# Exploring mutations in a nanobody against a DUF2789 protein

Our target was a DUF2789 domain-containing protein from Oceanospirillaceae.

Target sequence: MLYYDTEMQQLFKQLGLNDDPDSIDDFIEQNKIYTHELHIADAPCWSKSQSDFLRESIYYDSKWSDSIDELDIILRN

Starting nanobody, numbered sequentially along the chain: DVQLVESGGGLVQPGGSLRLSCAASESLFRGRAMAWYRQGPGEQRELVAVISSSGIINYADSVKGRFTISRDNAKNMVYLLMSNLRPEDTAVYYCNRLYYEPWGQGTQVTVSS

In silico complex, binder last:
Amino acid sequence: MLYYDTEMQQLFKQLGLNDDPDSIDDFIEQNKIYTHELHIADAPCWSKSQSDFLRESIYYDSKWSDSIDELDIILRN
Amino acid sequence: DVQLVESGGGLVQPGGSLRLSCAASESLFRGRAMAWYRQGPGEQRELVAVISSSGIINYADSVKGRFTISRDNAKNMVYLLMSNLRPEDTAVYYCNRLYYEPWGQGTQVTVSS
Repeated sequence: MLYYDTEMQQLFKQLGLNDDPDSIDDFIEQNKIYTHELHIADAPCWSKSQSDFLRESIYYDSKWSDSIDELDIILRN
Repeated sequence: DVQLVESGGGLVQPGGSLRLSCAASESLFRGRAMAWYRQGPGEQRELVAVISSSGIINYADSVKGRFTISRDNAKNMVYLLMSNLRPEDTAVYYCNRLYYEPWGQGTQVTVSS
């Protein structure tokens, strides 16, 4: 079980996903990104609305952008 | 209006080391993941290493164990320590924030005997 701070849990909740640490671990394990050039918003695991949220949050440098950056890196480990 | 300045490149022999530096504007740097990319002759730009604002790091497989990314949040600086350099590491190296489209001039690294 990895440690996830409140901001990461809030991101998962905002995405409409279960935000408990075990659920976050499962999501990450199931949805690793191996295509090095793929934008995080274009990963196949997202719905259209989730993808749009991620893309807009990155583009507008929203309050979510730090947590999205961290998820991006974690998904590619 | 210069937001990214890469430096520290040069000509080095195989097996040598270099330390690259990147000065970024605070607005581009603060709170965001920063990365080093490289582009070899006739190649597409590729991600080399990335570091989040809190220090989470990932490396391209080709550089793991040889390159070390670090950042200084107080100075808005990102560094790439390159060790055991190989001819295939020859490229222009760029730093940037993830998904940011404007690029700096880059810094040339040439590994040749």

Every structure and binding outcome here was predicted by computation, and none was measured.

## Round 1: Ser54→Tyr

The Ser54→Tyr form of the binder was predicted to grip the target far less tightly. In CDR2, the small serine had hydrogen-bonded to the target's Glu70. The variant had no reliable pose, but a bulky ring may simply not have fitted there. We kept the starting design as the parent sequence.

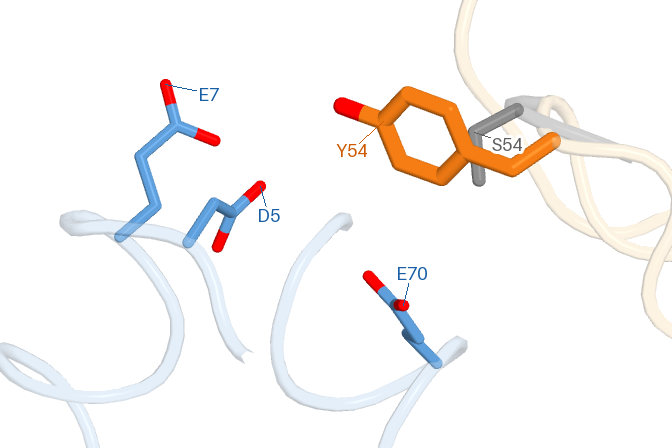
Ser54→Tyr near target Asp5, Glu7 and Glu70, with the old side chain gray, the new one orange and target residues blue. Here and below, any dashes link polar atoms that lie close in one sampled model; the discussion ignores those that don't recur across predictions.

## Round 2: Tyr99→Val

Applied to this binder, Tyr99→Val was predicted to be highly detrimental. Look at what this CDR3 tyrosine had been doing: it packed against target His39, Ile40, Ile58 and Asp72, and hydrogen-bonded to Asp72, Arg76 and the Ile40 backbone. Valine, which yielded no trustworthy complex, presumably lacked both the reach and the hydroxyl.

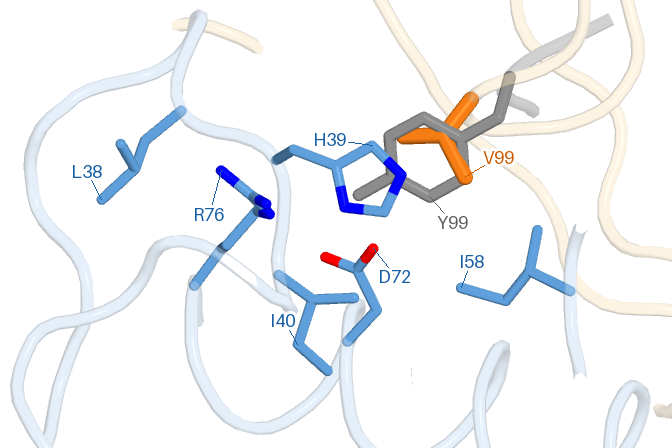
Tyr99→Val among target His39, Ile40, Ile58, Asp72 and Arg76.

## Round 3: Gly31→Tyr + Ile56→Ser

The Gly31→Tyr + Ile56→Ser variant showed sharply reduced predicted binding. Gly31 in CDR1 had only grazed target Asp66 and Asp69, while Ile56 in CDR2 had rested against Glu70 and Ile73. The new pose was uncertain, and we could not separate added bulk at one site from lost packing at the other.

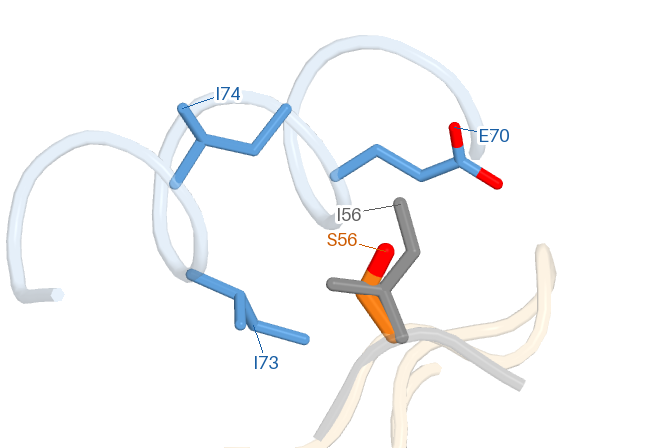
Ile56→Ser, overlaid on the parent's pose, beside target Glu70, Ile73 and Ile74.

## Round 4: Ala33→Thr

There was reason to expect that Ala33→Thr made binding much weaker. This CDR1 alanine had nestled against target Asp69 and hydrogen-bonded to it through the backbone. No convincing pose emerged with threonine, whose branched side chain may have crowded that close approach.

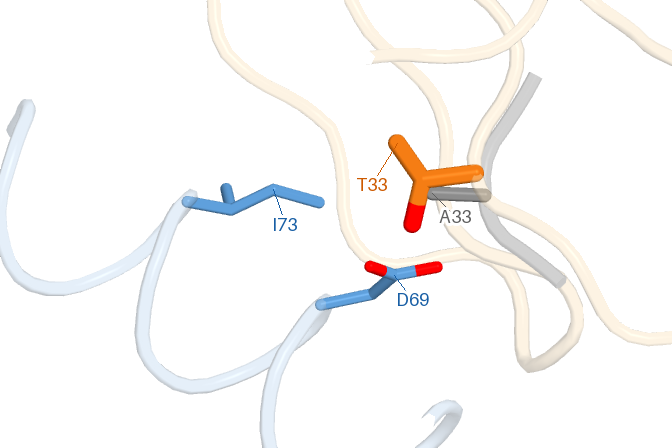
Ala33→Thr beside target Asp69 and Ile73.

## Round 5: Arg97→Tyr + Tyr99→Ser

As for Arg97→Tyr + Tyr99→Ser, the binder ended up far worse in the prediction, with no dependable pose. The pair removed two CDR3 features at once: the arginine's salt bridge to target Asp61, and the ring that had lain against His39 and Ile40. Either loss might have been enough.

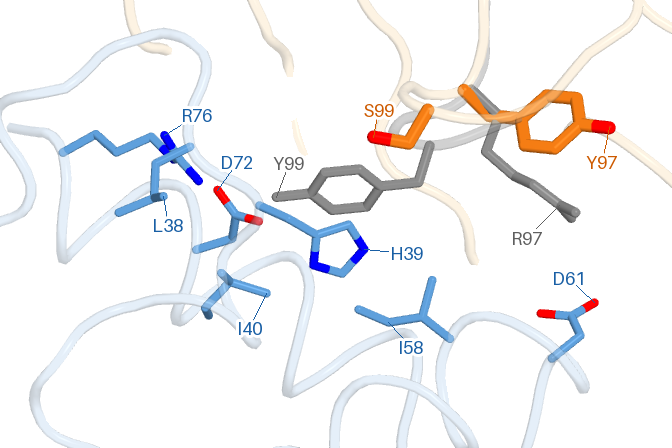
Arg97→Tyr + Tyr99→Ser, overlaid on the parent's pose, near target His39, Ile40, Asp61 and Asp72.

## Round 6: Tyr99→Ser

With Tyr99→Ser alone, the modelled grip was again far looser and the pose unresolved. So this mutation did not need its partner to do damage. Serine kept a hydroxyl, but probably could neither carry it out to tyrosine's hydrogen-bond partners nor replace the ring's packing.

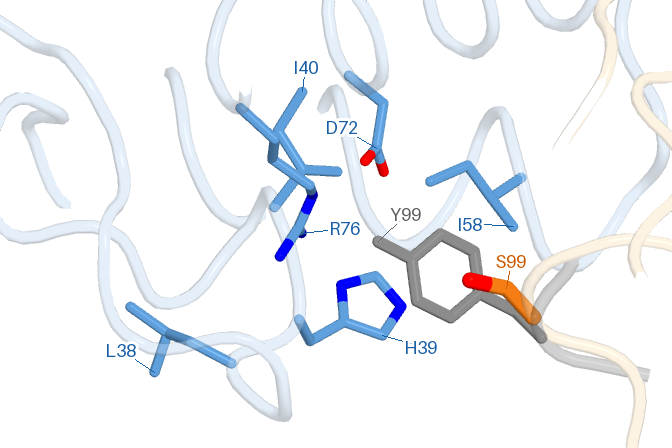
Tyr99→Ser, overlaid on the parent's pose, among target His39, Ile40, Asp72 and Arg76.

## Round 7: Ile56→Gly

Ile56→Gly was predicted to be very harmful to binding, and the binder could not be placed with confidence. Glycine left no side chain to lean on target Glu70 and Ile73, and it may also have made CDR2 more flexible.

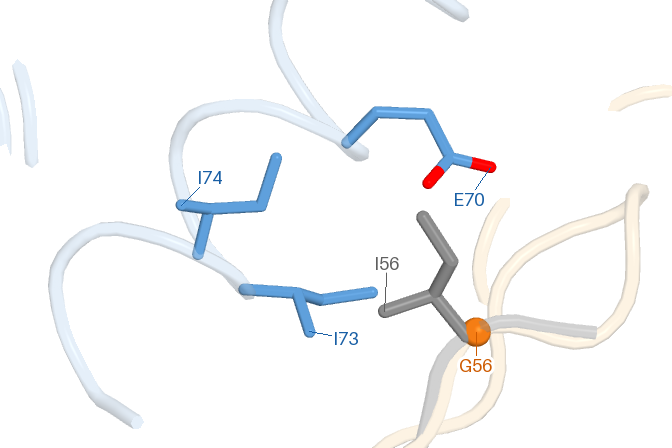
Ile56→Gly beside target Glu70, Ile73 and Ile74.

## Round 8: Tyr99→Phe

The Tyr99→Phe variant showed greatly reduced computed binding. Notice how little changed: the ring stayed and only the hydroxyl went, yet no reliable pose remained. Together with the serine result, that suggested the target needed both the ring and its hydrogen-bonding tip.

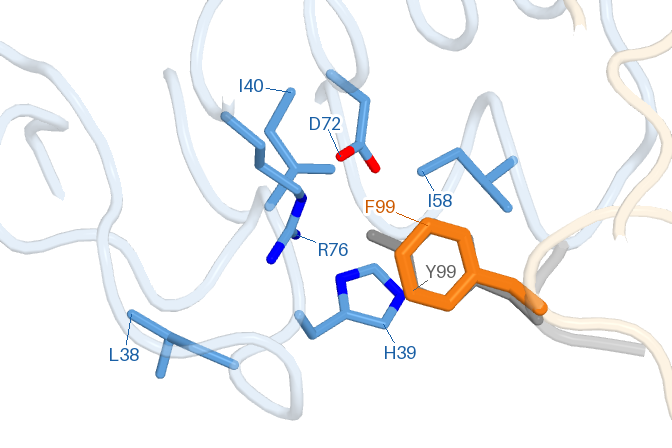
Tyr99→Phe among target His39, Ile40, Ile58, Asp72 and Arg76.

## Round 9: Arg97→Ser

We had reason to expect much weaker binding from Arg97→Ser, which gave no credible complex. Short, neutral serine could not form the salt bridge to target Asp61, so that charge pair seemed important in its own right. The parent sequence was still the starting design.

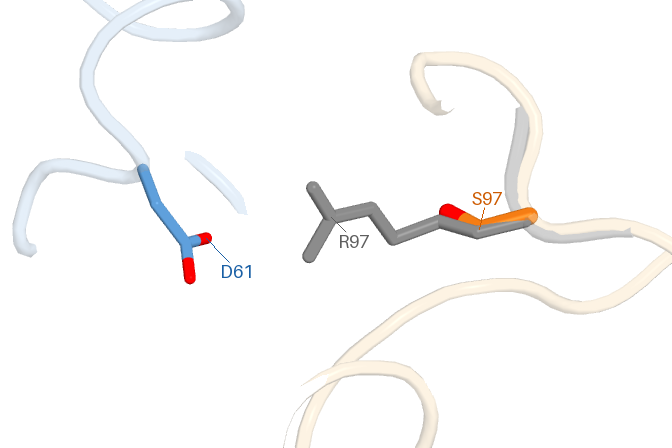
Arg97→Ser, overlaid on the parent's pose, beside target Asp61.

## Round 10: Ile56→Leu + Ile57→Met

As for Ile56→Leu + Ile57→Met, the binder ended up binding better in the model. At position 56, packing shifted from target Glu70 and Ile73 to Ile73 and Ile74, a more hydrophobic pairing on the helix. Ile57 had brushed target Ile73 and Asn77, and methionine brushed only Ile73. The leucine offered a plausible explanation, but neither mutation was tested alone. Both entered the parent sequence.

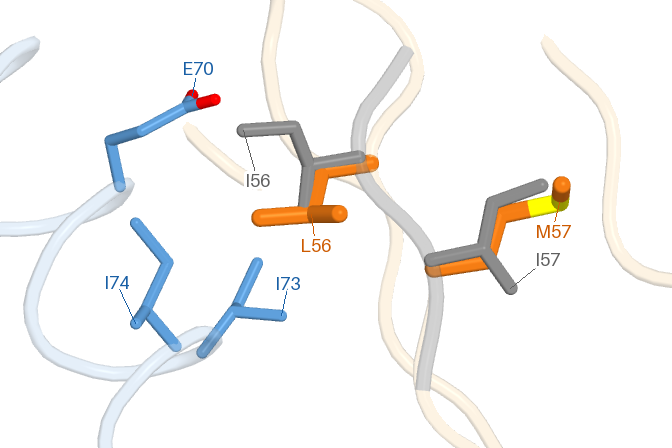
Ile56→Leu + Ile57→Met near target Glu70, Ile73 and Ile74.

## Round 11: Gly31→Gln + Leu56→Phe

The Gly31→Gln + Leu56→Phe form was predicted to hold the target less tightly. Glutamine, like glycine, hardly met target Asp66 and Asp69. Phenylalanine left the two isoleucines for Glu70, and a hydrogen bond the parent made from binder Ser52 to that glutamate disappeared. The ring was the likelier culprit, though the pairing left that unproven.

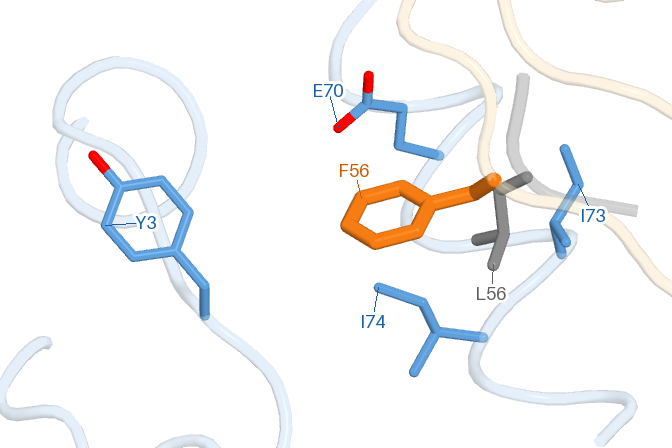
Leu56→Phe near target Tyr3, Glu70, Ile73 and Ile74.

## Round 12: Asn58→Leu

Applied to the parent sequence, Asn58→Leu was predicted to be beneficial, and we carried it forward. This CDR2 asparagine had hydrogen-bonded to the backbone of target Arg76, whereas leucine packed against that residue. An exposed hydrogen bond competes with water, so nonpolar contact may have been worth more here.

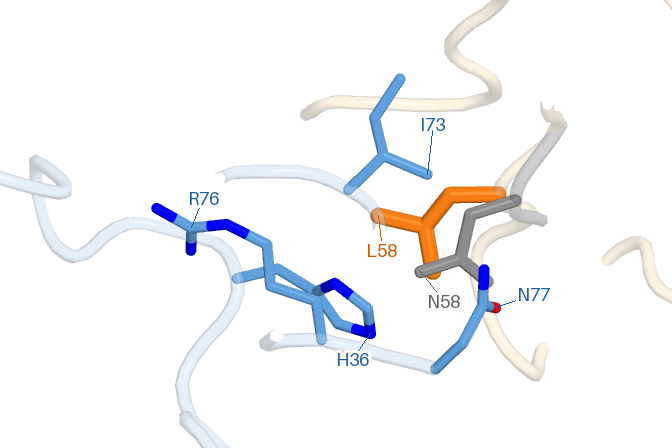
Asn58→Leu near target His36, Ile73, Arg76 and Asn77.

## Round 13: Tyr99→Met

The Tyr99→Met variant showed a steep fall in predicted binding. Of tyrosine's contacts, methionine kept only the packing against target His39. Binder Leu47 and Leu98 picked up target His36 and Asp72, respectively, but Leu56 lost Ile74 and Met57 lost a backbone hydrogen bond the parent made to Asn77. Tyrosine had apparently helped seat the wider interface.

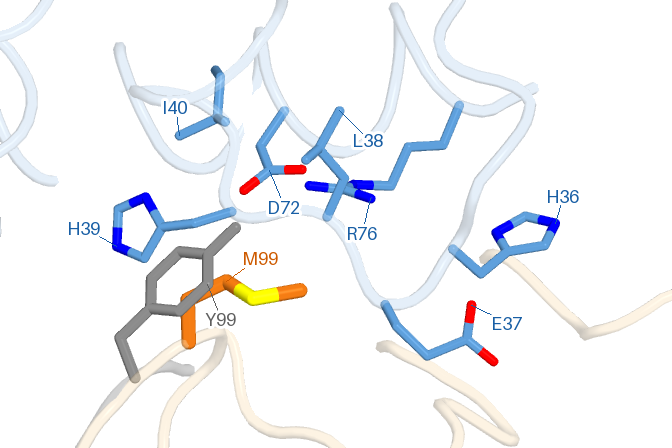
Tyr99→Met among target His36, His39, Ile40, Asp72 and Arg76.

## Round 14: Leu98→Arg

There was reason to expect that Leu98→Arg made binding stronger. This CDR3 leucine had scarcely reached target Asp69 and Asp72, while arginine formed a salt bridge with Asp72. It also came close to the target's positive Arg76, but the attraction seemed to outweigh that repulsion. Arg98 joined the parent sequence.

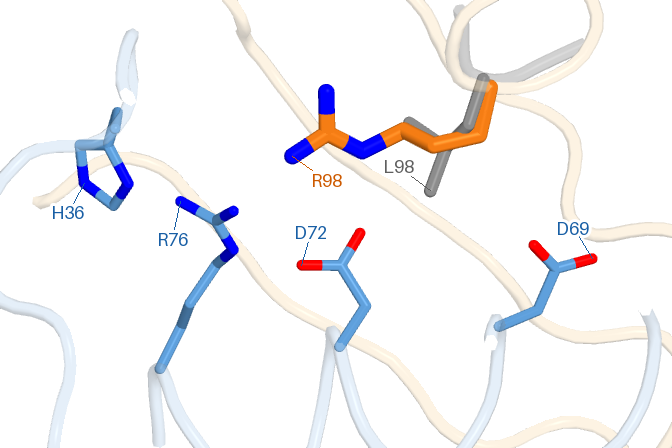
Leu98→Arg near target His36, Asp69, Asp72 and Arg76.

## Round 15: Leu58→Ile

As for Leu58→Ile, the binder came out worse in the prediction, so leucine stayed. Isoleucine kept the packing against target Arg76 and even added Ile73, so the contacts did not explain the result. Perhaps branching next to the backbone suited this position less well.

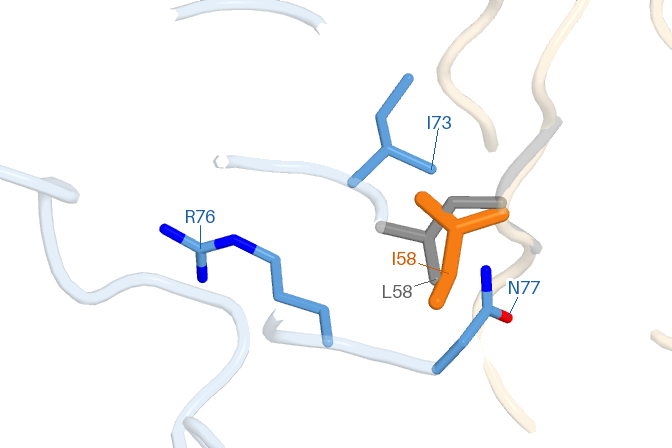
Binder Leu58→Ile beside target Ile73, Arg76 and Asn77.

## Round 16: Val50→Asp + Ile51→Leu

The Val50→Asp + Ile51→Leu form had a weaker modelled grip. In CDR2, position 50 still packed against target Ile73 and position 51 still only skimmed it, while binder Arg98 gained packing with target Arg76. Pressing a charged aspartate against a hydrophobic side chain was probably costly, although we could not rule out the leucine.

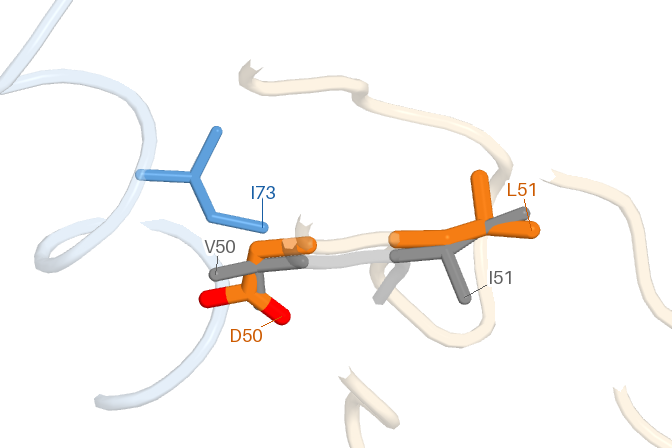
Val50→Asp + Ile51→Leu beside target Ile73.

## Round 17: Ser52→Asp + Tyr99→His

Together, Ser52→Asp + Tyr99→His were predicted to be severely detrimental, leaving no trustworthy pose. Aspartate put a negative charge where serine had hydrogen-bonded to target Glu70, and histidine's smaller ring may have fallen short of tyrosine's partners. We could not divide the blame.

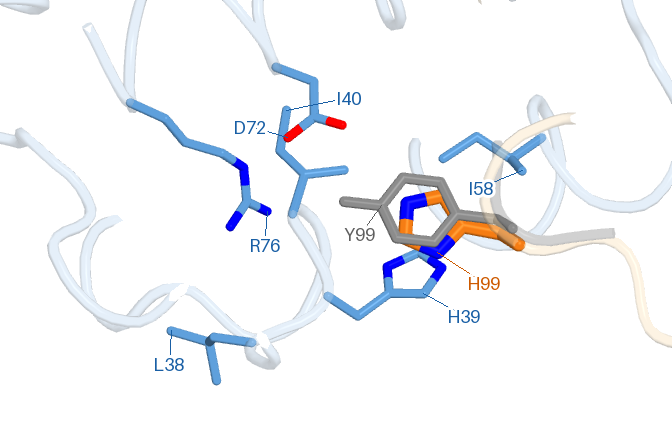
Tyr99→His, overlaid on the parent's pose, among target His39, Ile40, Asp72 and Arg76.

## Round 18: Arg32→Glu

The Arg32→Glu variant showed far poorer predicted binding. In CDR1, arginine had formed salt bridges with target Asp61 and Asp69 and packed against Ser65. Glutamate lost those contacts and sat near the same two aspartates, presumably turning attraction into repulsion.

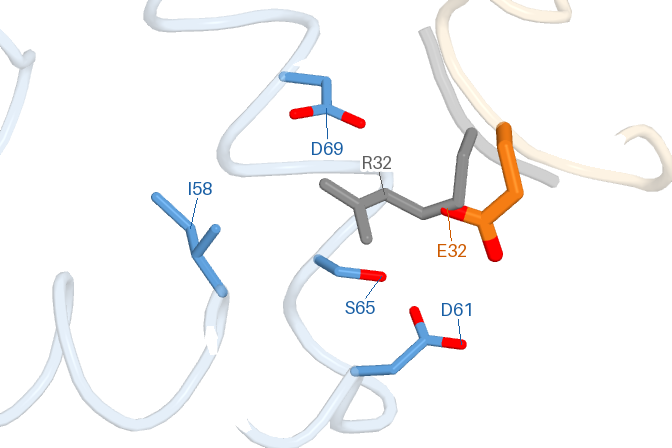
Arg32→Glu near target Ile58, Asp61, Ser65 and Asp69.

## The final design and what this target wants

The best design was the parent sequence from round 14, carrying Ile56→Leu + Ile57→Met + Asn58→Leu + Leu98→Arg. It was predicted to bind far better than the start, with a confidently modelled interface.

Final sequence: DVQLVESGGGLVQPGGSLRLSCAASESLFRGRAMAWYRQGPGEQRELVAVISSSGLMLYADSVKGRFTISRDNAKNMVYLLMSNLRPEDTAVYYCNRRYYEPWGQGTQVTVSS

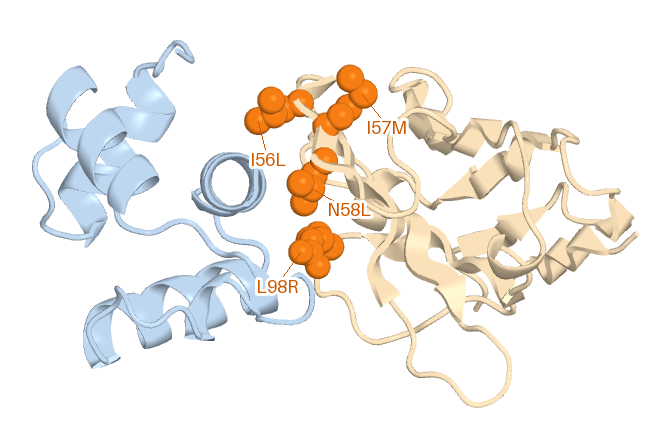
The whole final complex, with the target pale blue, the binder pale orange and side chains that differ from the start as orange spheres.

So what did the predictions favor? They favored tyrosine at binder position 99, packing and hydrogen-bonding between target Ile40 and Asp72; no replacement we tried came close. They favored arginines at binder positions 32, 97 and 98, facing the target's Asp61, Asp69 and Asp72. They also favored keeping small residues at close approaches: binder Ala33 against Asp69, and the serines at 52 to 54, which hydrogen-bonded to Asp66 and Glu70.

Around target Ile73, Ile74 and Arg76, the preference was for aliphatic side chains, with binder Val50, Leu56 and Leu58 doing the packing. Met57 came along with Leu56, and its own contribution remained unknown.

The things to avoid, on these predictions, were extra bulk at binder positions 33 and 54, stripping the side chain from 56, isoleucine at 58 and a negative charge at 32. Aspartate at 50 or 52 and phenylalanine at 56 also looked unfavorable, though we saw each only alongside another mutation.